# Minibinder design against an AbiEii/AbiGii toxin

The target is a nucleotidyl transferase of the AbiEii/AbiGii toxin family, from the Terrabacteria group.

Target sequence: ECLVGVPAAVAVPCMTIPWQIAQKLHAVTAVLEEPKVNDRAHDLVDLQLLEGLLLDADLMPTRSACIAIFEARAQHPWPPRVATLPHWPLIYAGALEGLDHLELARTVDAAAQAVQRFVARIDRATKR

Starting binder sequence: METEEIIKKLEEALPIVYKAQKEAYEIAKNSKDSEEVKEAKELLEILSHASTILIYFYLKYKNQ

Modelled complex:
């Protein structure tokens, strides 16, 4: 079963909402070796949208996907710190184009704070 | 265009985008050509963002 409300004729693990969240969380928090630069600020927009789809949902599948993907990639640990980079304000502003009517963070720093809170919610899903 | 027509269009588009996303993912993971891997990763990033936007609005419209 790939997504809620979409025909599940072909289910691929990397296409489920939990796996997309996990992949985007890993990508947006990656610290790359020079000369590579992390340009994934648009994932902060995507993660806010995906969290909105999961408001009251059980986050256990999302936590499991996050742990699995972060372990498989073996580059940085779960849970990650969501930091921003100096060139991200322009990238994030571009990613917001056409989405002004949505309740999304208006600055990249606010978006990183929102996603950091999402990471914490995910990490607590199986505890107490 | 009516909401029902938009929903139907999204139901037609999403499988196509996900199929392309899957193909890009498989190339990025399995190819031994570094330029092909680079191009597939760039395409995967774009498709992953596009599918996120499409699924968000699909579910929003469907639940109205």
């Amino acid at each position: 079963e790939c997504l809620v409300g979409v025909p599940a004729a072909v289910a691929v693990p990397c296409m489920t909402i939990p796996w997309q969240i996990a992949q985007k969380l890993h990508a947006v928090t990656a610290v790359l070796e020079e000369p590579k630069v992390n340009d994934r600020a648009h994932d902060l927009v995507d993660l806010q949208l995906l969290e909105g789809l999961l408001l009251d949902a059980d986050l256990m599948p999302t936590r499991s996907a996050c742990i699995a993907i972060f372990e498989a990639r073996a580059q940085h640990p779960w849970p990650p710190r969501v930091a921003t980079l100096p060139h991200w304000p322009l990238i994030y502003a571009g990613a917001l184009e056409g989405l002004d009517h949505l309740e999304l963070a208006r600055t990249v720093d606010a978006a990183a704070q929102a996603v950091q809170r999402f990471v914490a919610r995910i990490d607590r899903a199986t505890k107490r | 265009m009516e909401t029902e027509e938009i929903i139907k269009k999204l139901e037609e588009a999403l499988p196509i985008v996900y199929k392309a996303q899957k193909e890009a993912y498989e190339i990025a993971k399995n190819s031994k050509d570094s330029e092909e891997v680079k191009e597939a990763k760039e395409l995967l990033e774009i498709l992953s963002h596009a599918s996120t936007i499409l699924i968000y609005f699909y579910l929003k419209y469907k639940n109205q």

All structures and binding outcomes here come from computational prediction, not from measurement.

## Design 1: L14D/I55Y

The starting binder is the template until a design improves on it. What do L14D and I55Y do to it?

Prediction: The effect is strongly negative, with no reliable binding pose. Binder I55 lies against target L3, where tyrosine may be too bulky. L14 has no lasting target contact, but a charge there could disturb the binder's own fold.

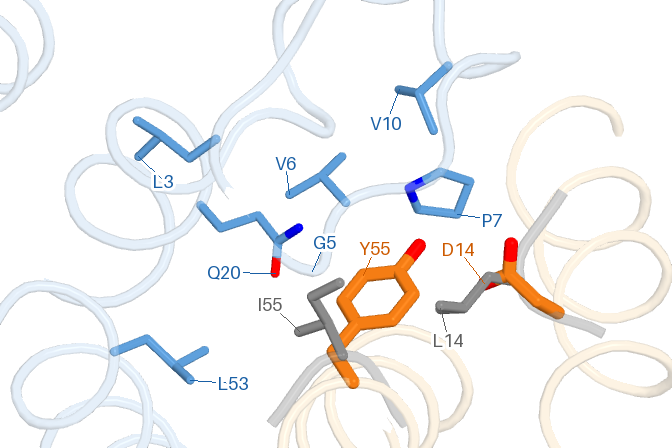
I55Y and L14D near target L3, Q20 and L53, with old side chains gray, new ones orange and target residues blue. Only one of the repeated predictions is pictured each time, with dashes for its possible hydrogen bonds; the discussion ignores those that don't recur across predictions.

## Design 2: E45R/H49Y

How do two mutations in helix 2 fare?

Prediction: A much weaker binder is expected, and its placement is uncertain. In the template, E45 forms a salt bridge with target R40, and H49 hydrogen-bonds to target D46. Arginine would face a like charge, while tyrosine may not fit the histidine's space.

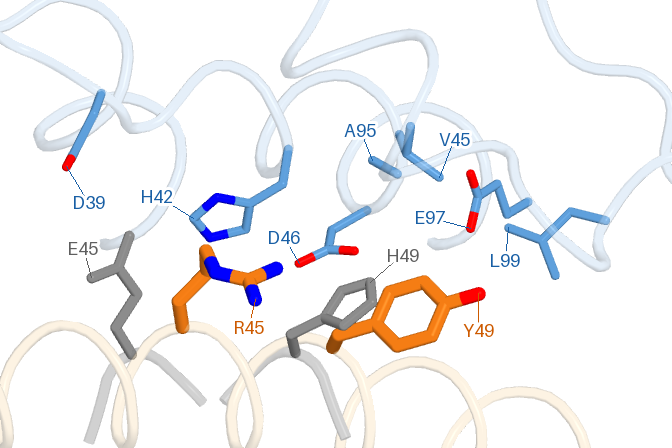
E45R and H49Y with target D39, H42 and D46.

## Design 3: Q21I/T52D

What follows from one mutation in each helix?

Prediction: The effect is large and negative, leaving no dependable pose. Binder Q21 rests on target M15, and T52 nestles among target D46, L49 and L50. Aspartate would put a negative charge beside an acid and two leucines, a plausible cause, though Q21I may contribute.

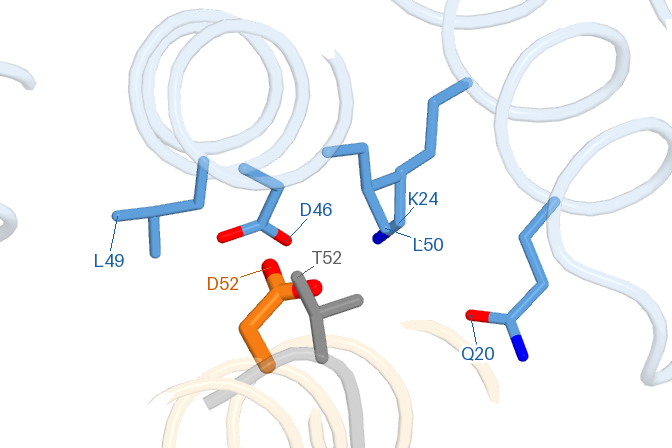
T52D overlaid on the template's pose, with target K24, D46, L49 and L50.

## Design 4: S48G/H49R

What happens when these neighbors change together?

Prediction: This design is expected to bind far more weakly, with no well-defined pose. Glycine cannot keep binder S48's hydrogen bond to target K24 and tends to loosen helices. Arginine could in principle pair with target D46, but may lack the compact fit of H49.

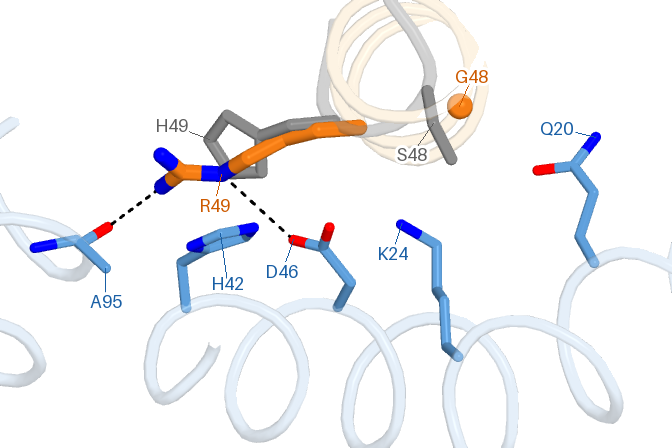
S48G and H49R with target K24, H42 and D46.

## Design 5: Y56H/Y58W

How does the binder take two different aromatic rings?

Prediction: The effect is sharply negative, and the complex is uncertain. Binder Y56 covers target L49, L53 and L102, a hydrophobic patch that the smaller, more polar histidine probably suits less well. Y58 has no lasting target contact, so tryptophan's role is unclear.

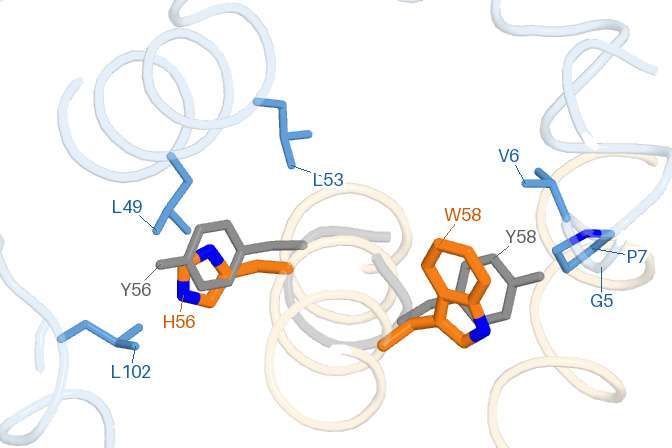
Y56H and Y58W with target V6, L49, L53 and L102.

## Design 6: I55V/Y58F

What comes of two conservative mutations?

Prediction: Expect a much weaker binder. Valine loses binder I55's contact with target L3 and only grazes target L53, while F58 gains packing against target V6. The shorter side chain at 55 may be costly, but these modest changes do not fully explain so large a drop.

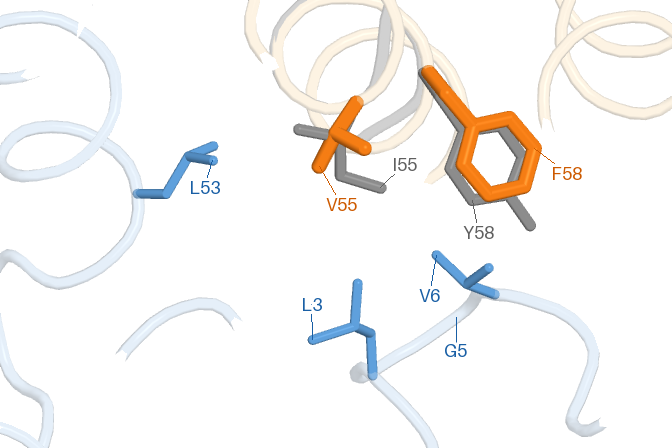
I55V and Y58F with target L3, V6 and L53.

## Design 7: S48D/L59Y

What do an acid and an aromatic ring do in helix 2?

Prediction: The effect is positive, and this design becomes the template. Where binder S48 made a hydrogen bond to target K24, D48 forms salt bridges with both K24 and R40. These probably outweigh repulsion from nearby target D43 and D46. Y59 packs against target L53, as leucine did.

The pose also moves. Binder H49 gains packing with target V45 and A95, plus a hydrogen bond to the A95 backbone. In helix 1, Y18 leaves target L3 and Q21 leaves target M15. Neither mutation can take sole credit.

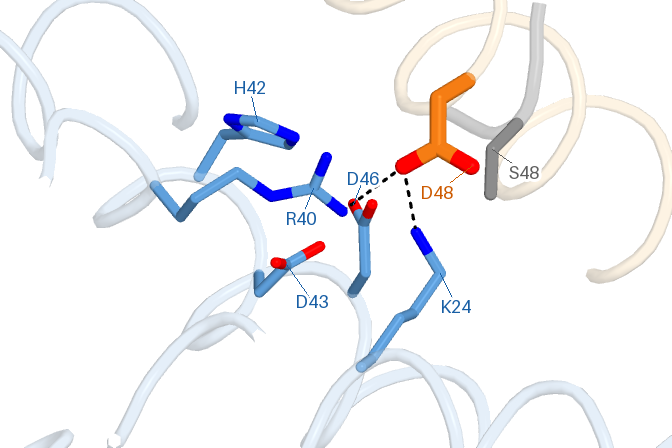
S48D among target K24, R40, H42, D43 and D46.

## Design 8: E45L/F57Y

How does the template respond to this pair?

Prediction: A stronger binder is expected, and both mutations are carried forward. Binder E45 has already lost its salt bridge in the template, and leucine keeps its packing against target H42 without the charge. At binder position 57, contact with target L102 gives way to a hydrogen bond with H101, made possible by tyrosine's hydroxyl. Either change could account for the gain.

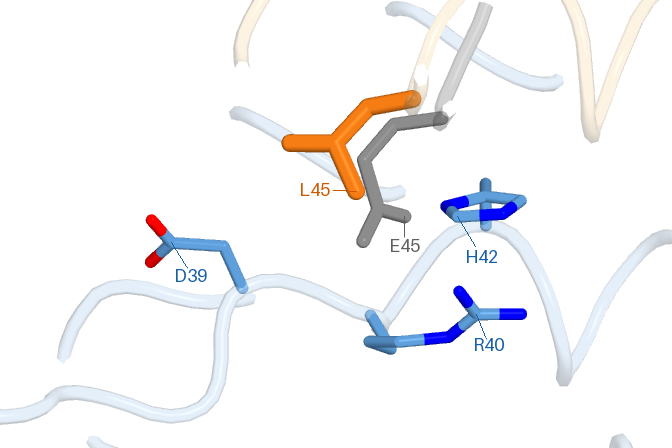
E45L beside target D39, R40 and H42.

## Design 9: Y25H/D48E

What do a histidine and a longer acid bring?

Prediction: The effect is negative, so the template stays. Binder E48 keeps the salt bridge to target R40 but loses D48's bridge to K24 and hydrogen bond to H42. Neither residue at binder position 25 holds a target contact, which suggests that the acid's length is what matters.

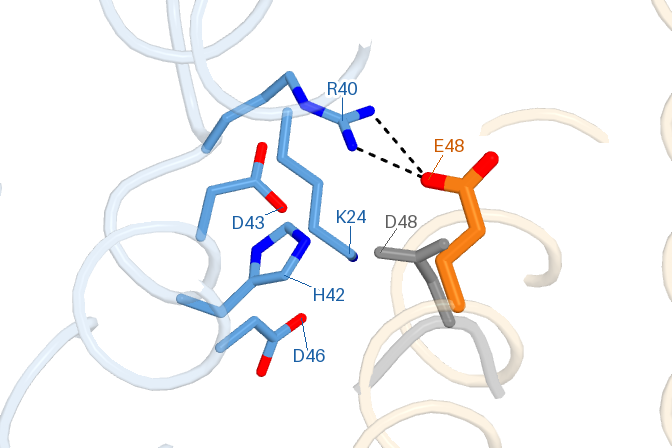
D48E with target K24, R40, H42, D43 and D46.

## Design 10: Y18F/Y56S

What happens when two tyrosines are replaced?

Prediction: This design is expected to be a weaker binder. The pose shifts, and binder F18 only brushes target V10, whereas Y18 packed against V12. S56 scarcely reaches target L49 and L53 and loses L102. Serine is probably too small to cover these leucines, although both positions give up packing.

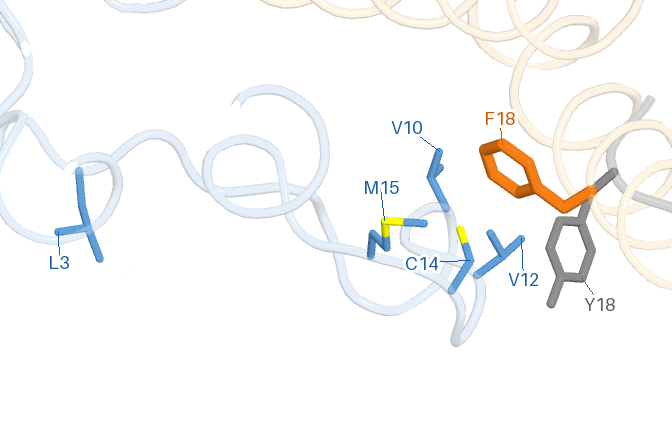
Y18F near target V10, V12 and M15.

## Design 11: L45M/I53E

How do methionine and glutamate fare in helix 2?

Prediction: The effect is strongly negative, and no trustworthy pose emerges. Binder L45 lies against target H42, and binder I53 against target L99. Methionine keeps the hydrophobic character, so a charge facing L99 seems the likelier problem, but the two are not tested separately.

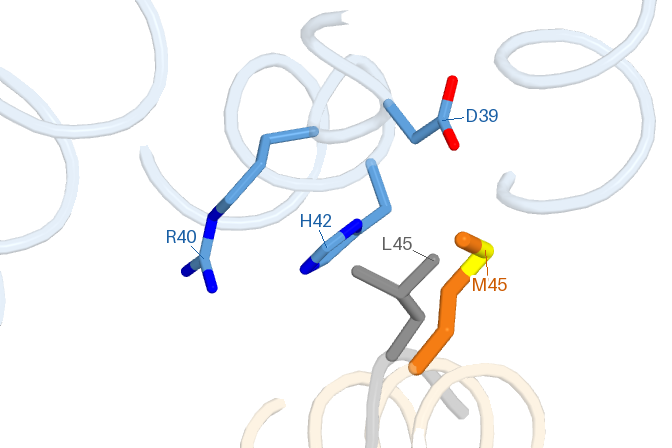
L45M overlaid on the template's pose, with target D39, R40 and H42.

## Design 12: L45F/I55A

What if one side chain grows while another shrinks?

Prediction: A far weaker binder is expected. In a shifted pose, binder F45 keeps target H42 and reaches I91. Binder I55 lightly touches target I17, Q20 and L53, whereas alanine only skims Q20. The ring may displace the helix, or isoleucine may provide support beyond its slight contacts.

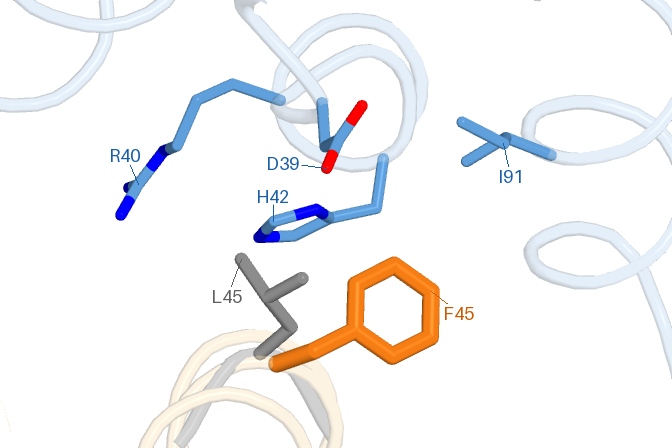
L45F with target R40, H42 and I91.

## Design 13: Y18F/Y56R

What does Y18F do when paired with arginine at position 56?

Prediction: The effect is heavily negative, and the binder cannot be placed reliably. Design 10 shares Y18F and loses less, so arginine fares worse than serine here. Its charge probably suits target L49, L53 and L102 poorly.

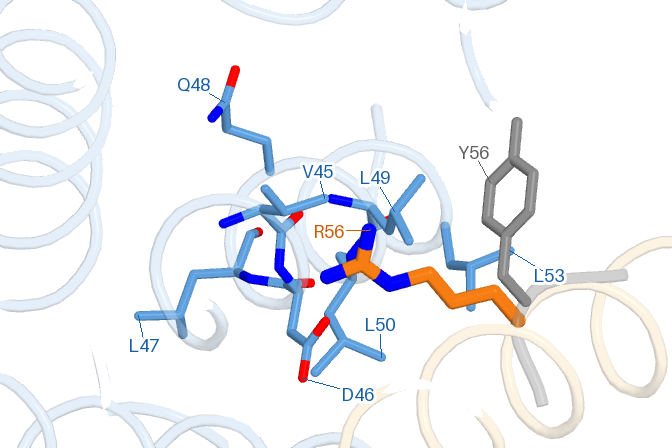
Y56R overlaid on the template's pose, with target D46, L49, L50 and L53.

## Design 14: Y25K/K38E

What comes of adding one charge and reversing another?

Prediction: Expect a much weaker binder, with no settled pose. Neither Y25 nor K38 maintains a target contact in the template, so the contacts do not explain the loss.

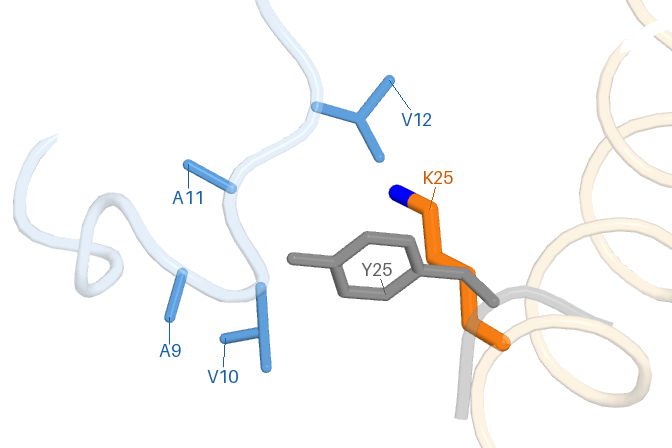
Y25K overlaid on the template's pose, near target A9, V10, A11 and V12.

## Design 15: P15E/K41E

What does a new glutamate in each helix do?

Prediction: The effect is positive, making this the new template. The pose shifts, yet neither binder position has a lasting target contact before or after. Removing proline may steady helix 1, but the contacts offer no explanation, and K41E could also be responsible.

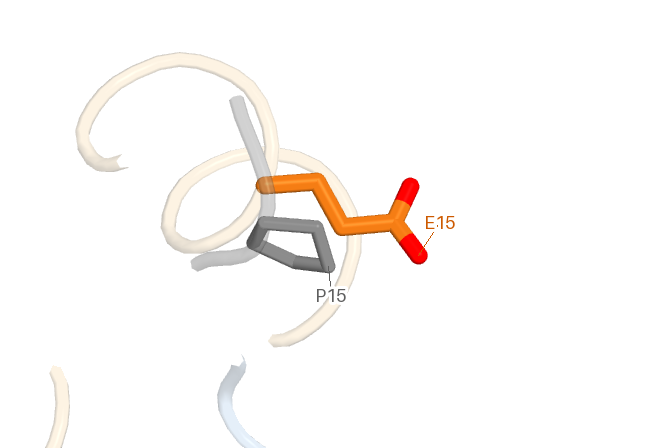
P15E, with no target residue close enough to be drawn.

## Design 16: Y25E/A28V

How do these helix 1 mutations fare?

Prediction: The effect is roughly neutral, and the template is kept. Glutamate loses binder Y25's faint contact with target V4, and neither alanine nor valine at position 28 engages the target. This fits a peripheral role for both sites in this pose.

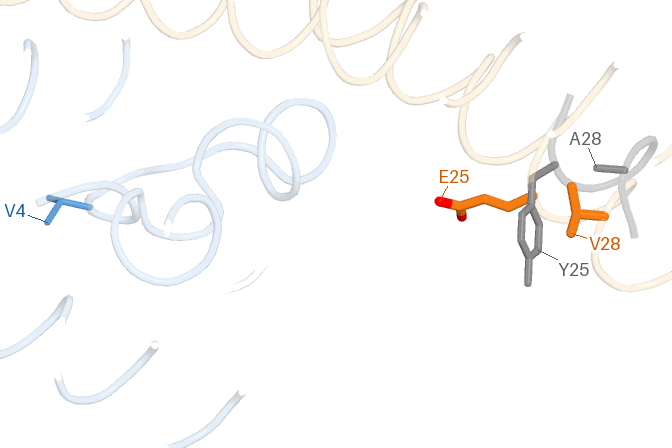
Y25E and A28V, shown with target V4.

## The resulting binder

Design 15 is the best overall, carrying P15E/K41E/E45L/S48D/F57Y/L59Y. It is expected to be a much stronger binder than the starting sequence, and its interface is predicted with confidence.

Final binder sequence: METEEIIKKLEEALEIVYKAQKEAYEIAKNSKDSEEVKEAEELLLILDHASTILIYYYYKYKNQ

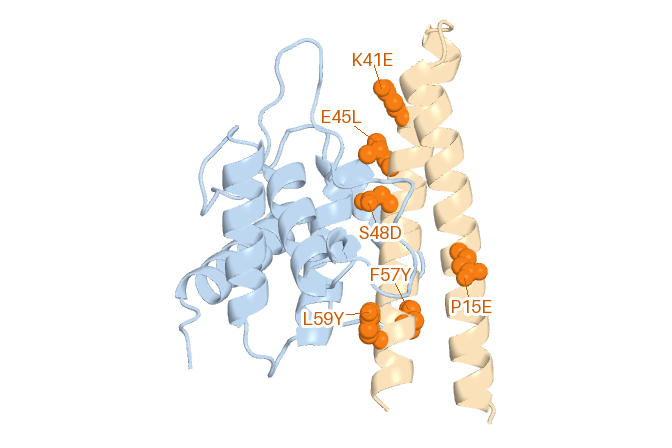
The whole final complex, with the target pale blue, the binder pale orange and side chains that differ from the start as orange spheres.

## What this target wants from a binder

The predictions favor an interface carried by helix 2, with helix 1 adding Y18 against target M15. Because mutations come in pairs, most single-position preferences are inferences.

In the polar region, they favor a short acid at binder position 48, bridging target K24 and R40 and hydrogen-bonding to H42. Binder L45 packs against that same histidine. Binder H49 hydrogen-bonds to target D46 and the A95 backbone, while the small, neutral T52 hydrogen-bonds to target K24 and D46 and packs against L50.

Over the hydrophobic region, they favor tyrosines. Binder Y56 covers target L49, L53 and L102, Y59 rests on target I17 and L53, and Y57 offers a hydrogen bond to target H101.

The predictions argue against charges at binder positions 52, 53 and 56, smaller side chains at 56, glycine or glutamate at 48, and replacing H49. They also favor keeping I55 despite its light contacts, since designs with tyrosine, valine or alanine there are all expected to bind much more weakly.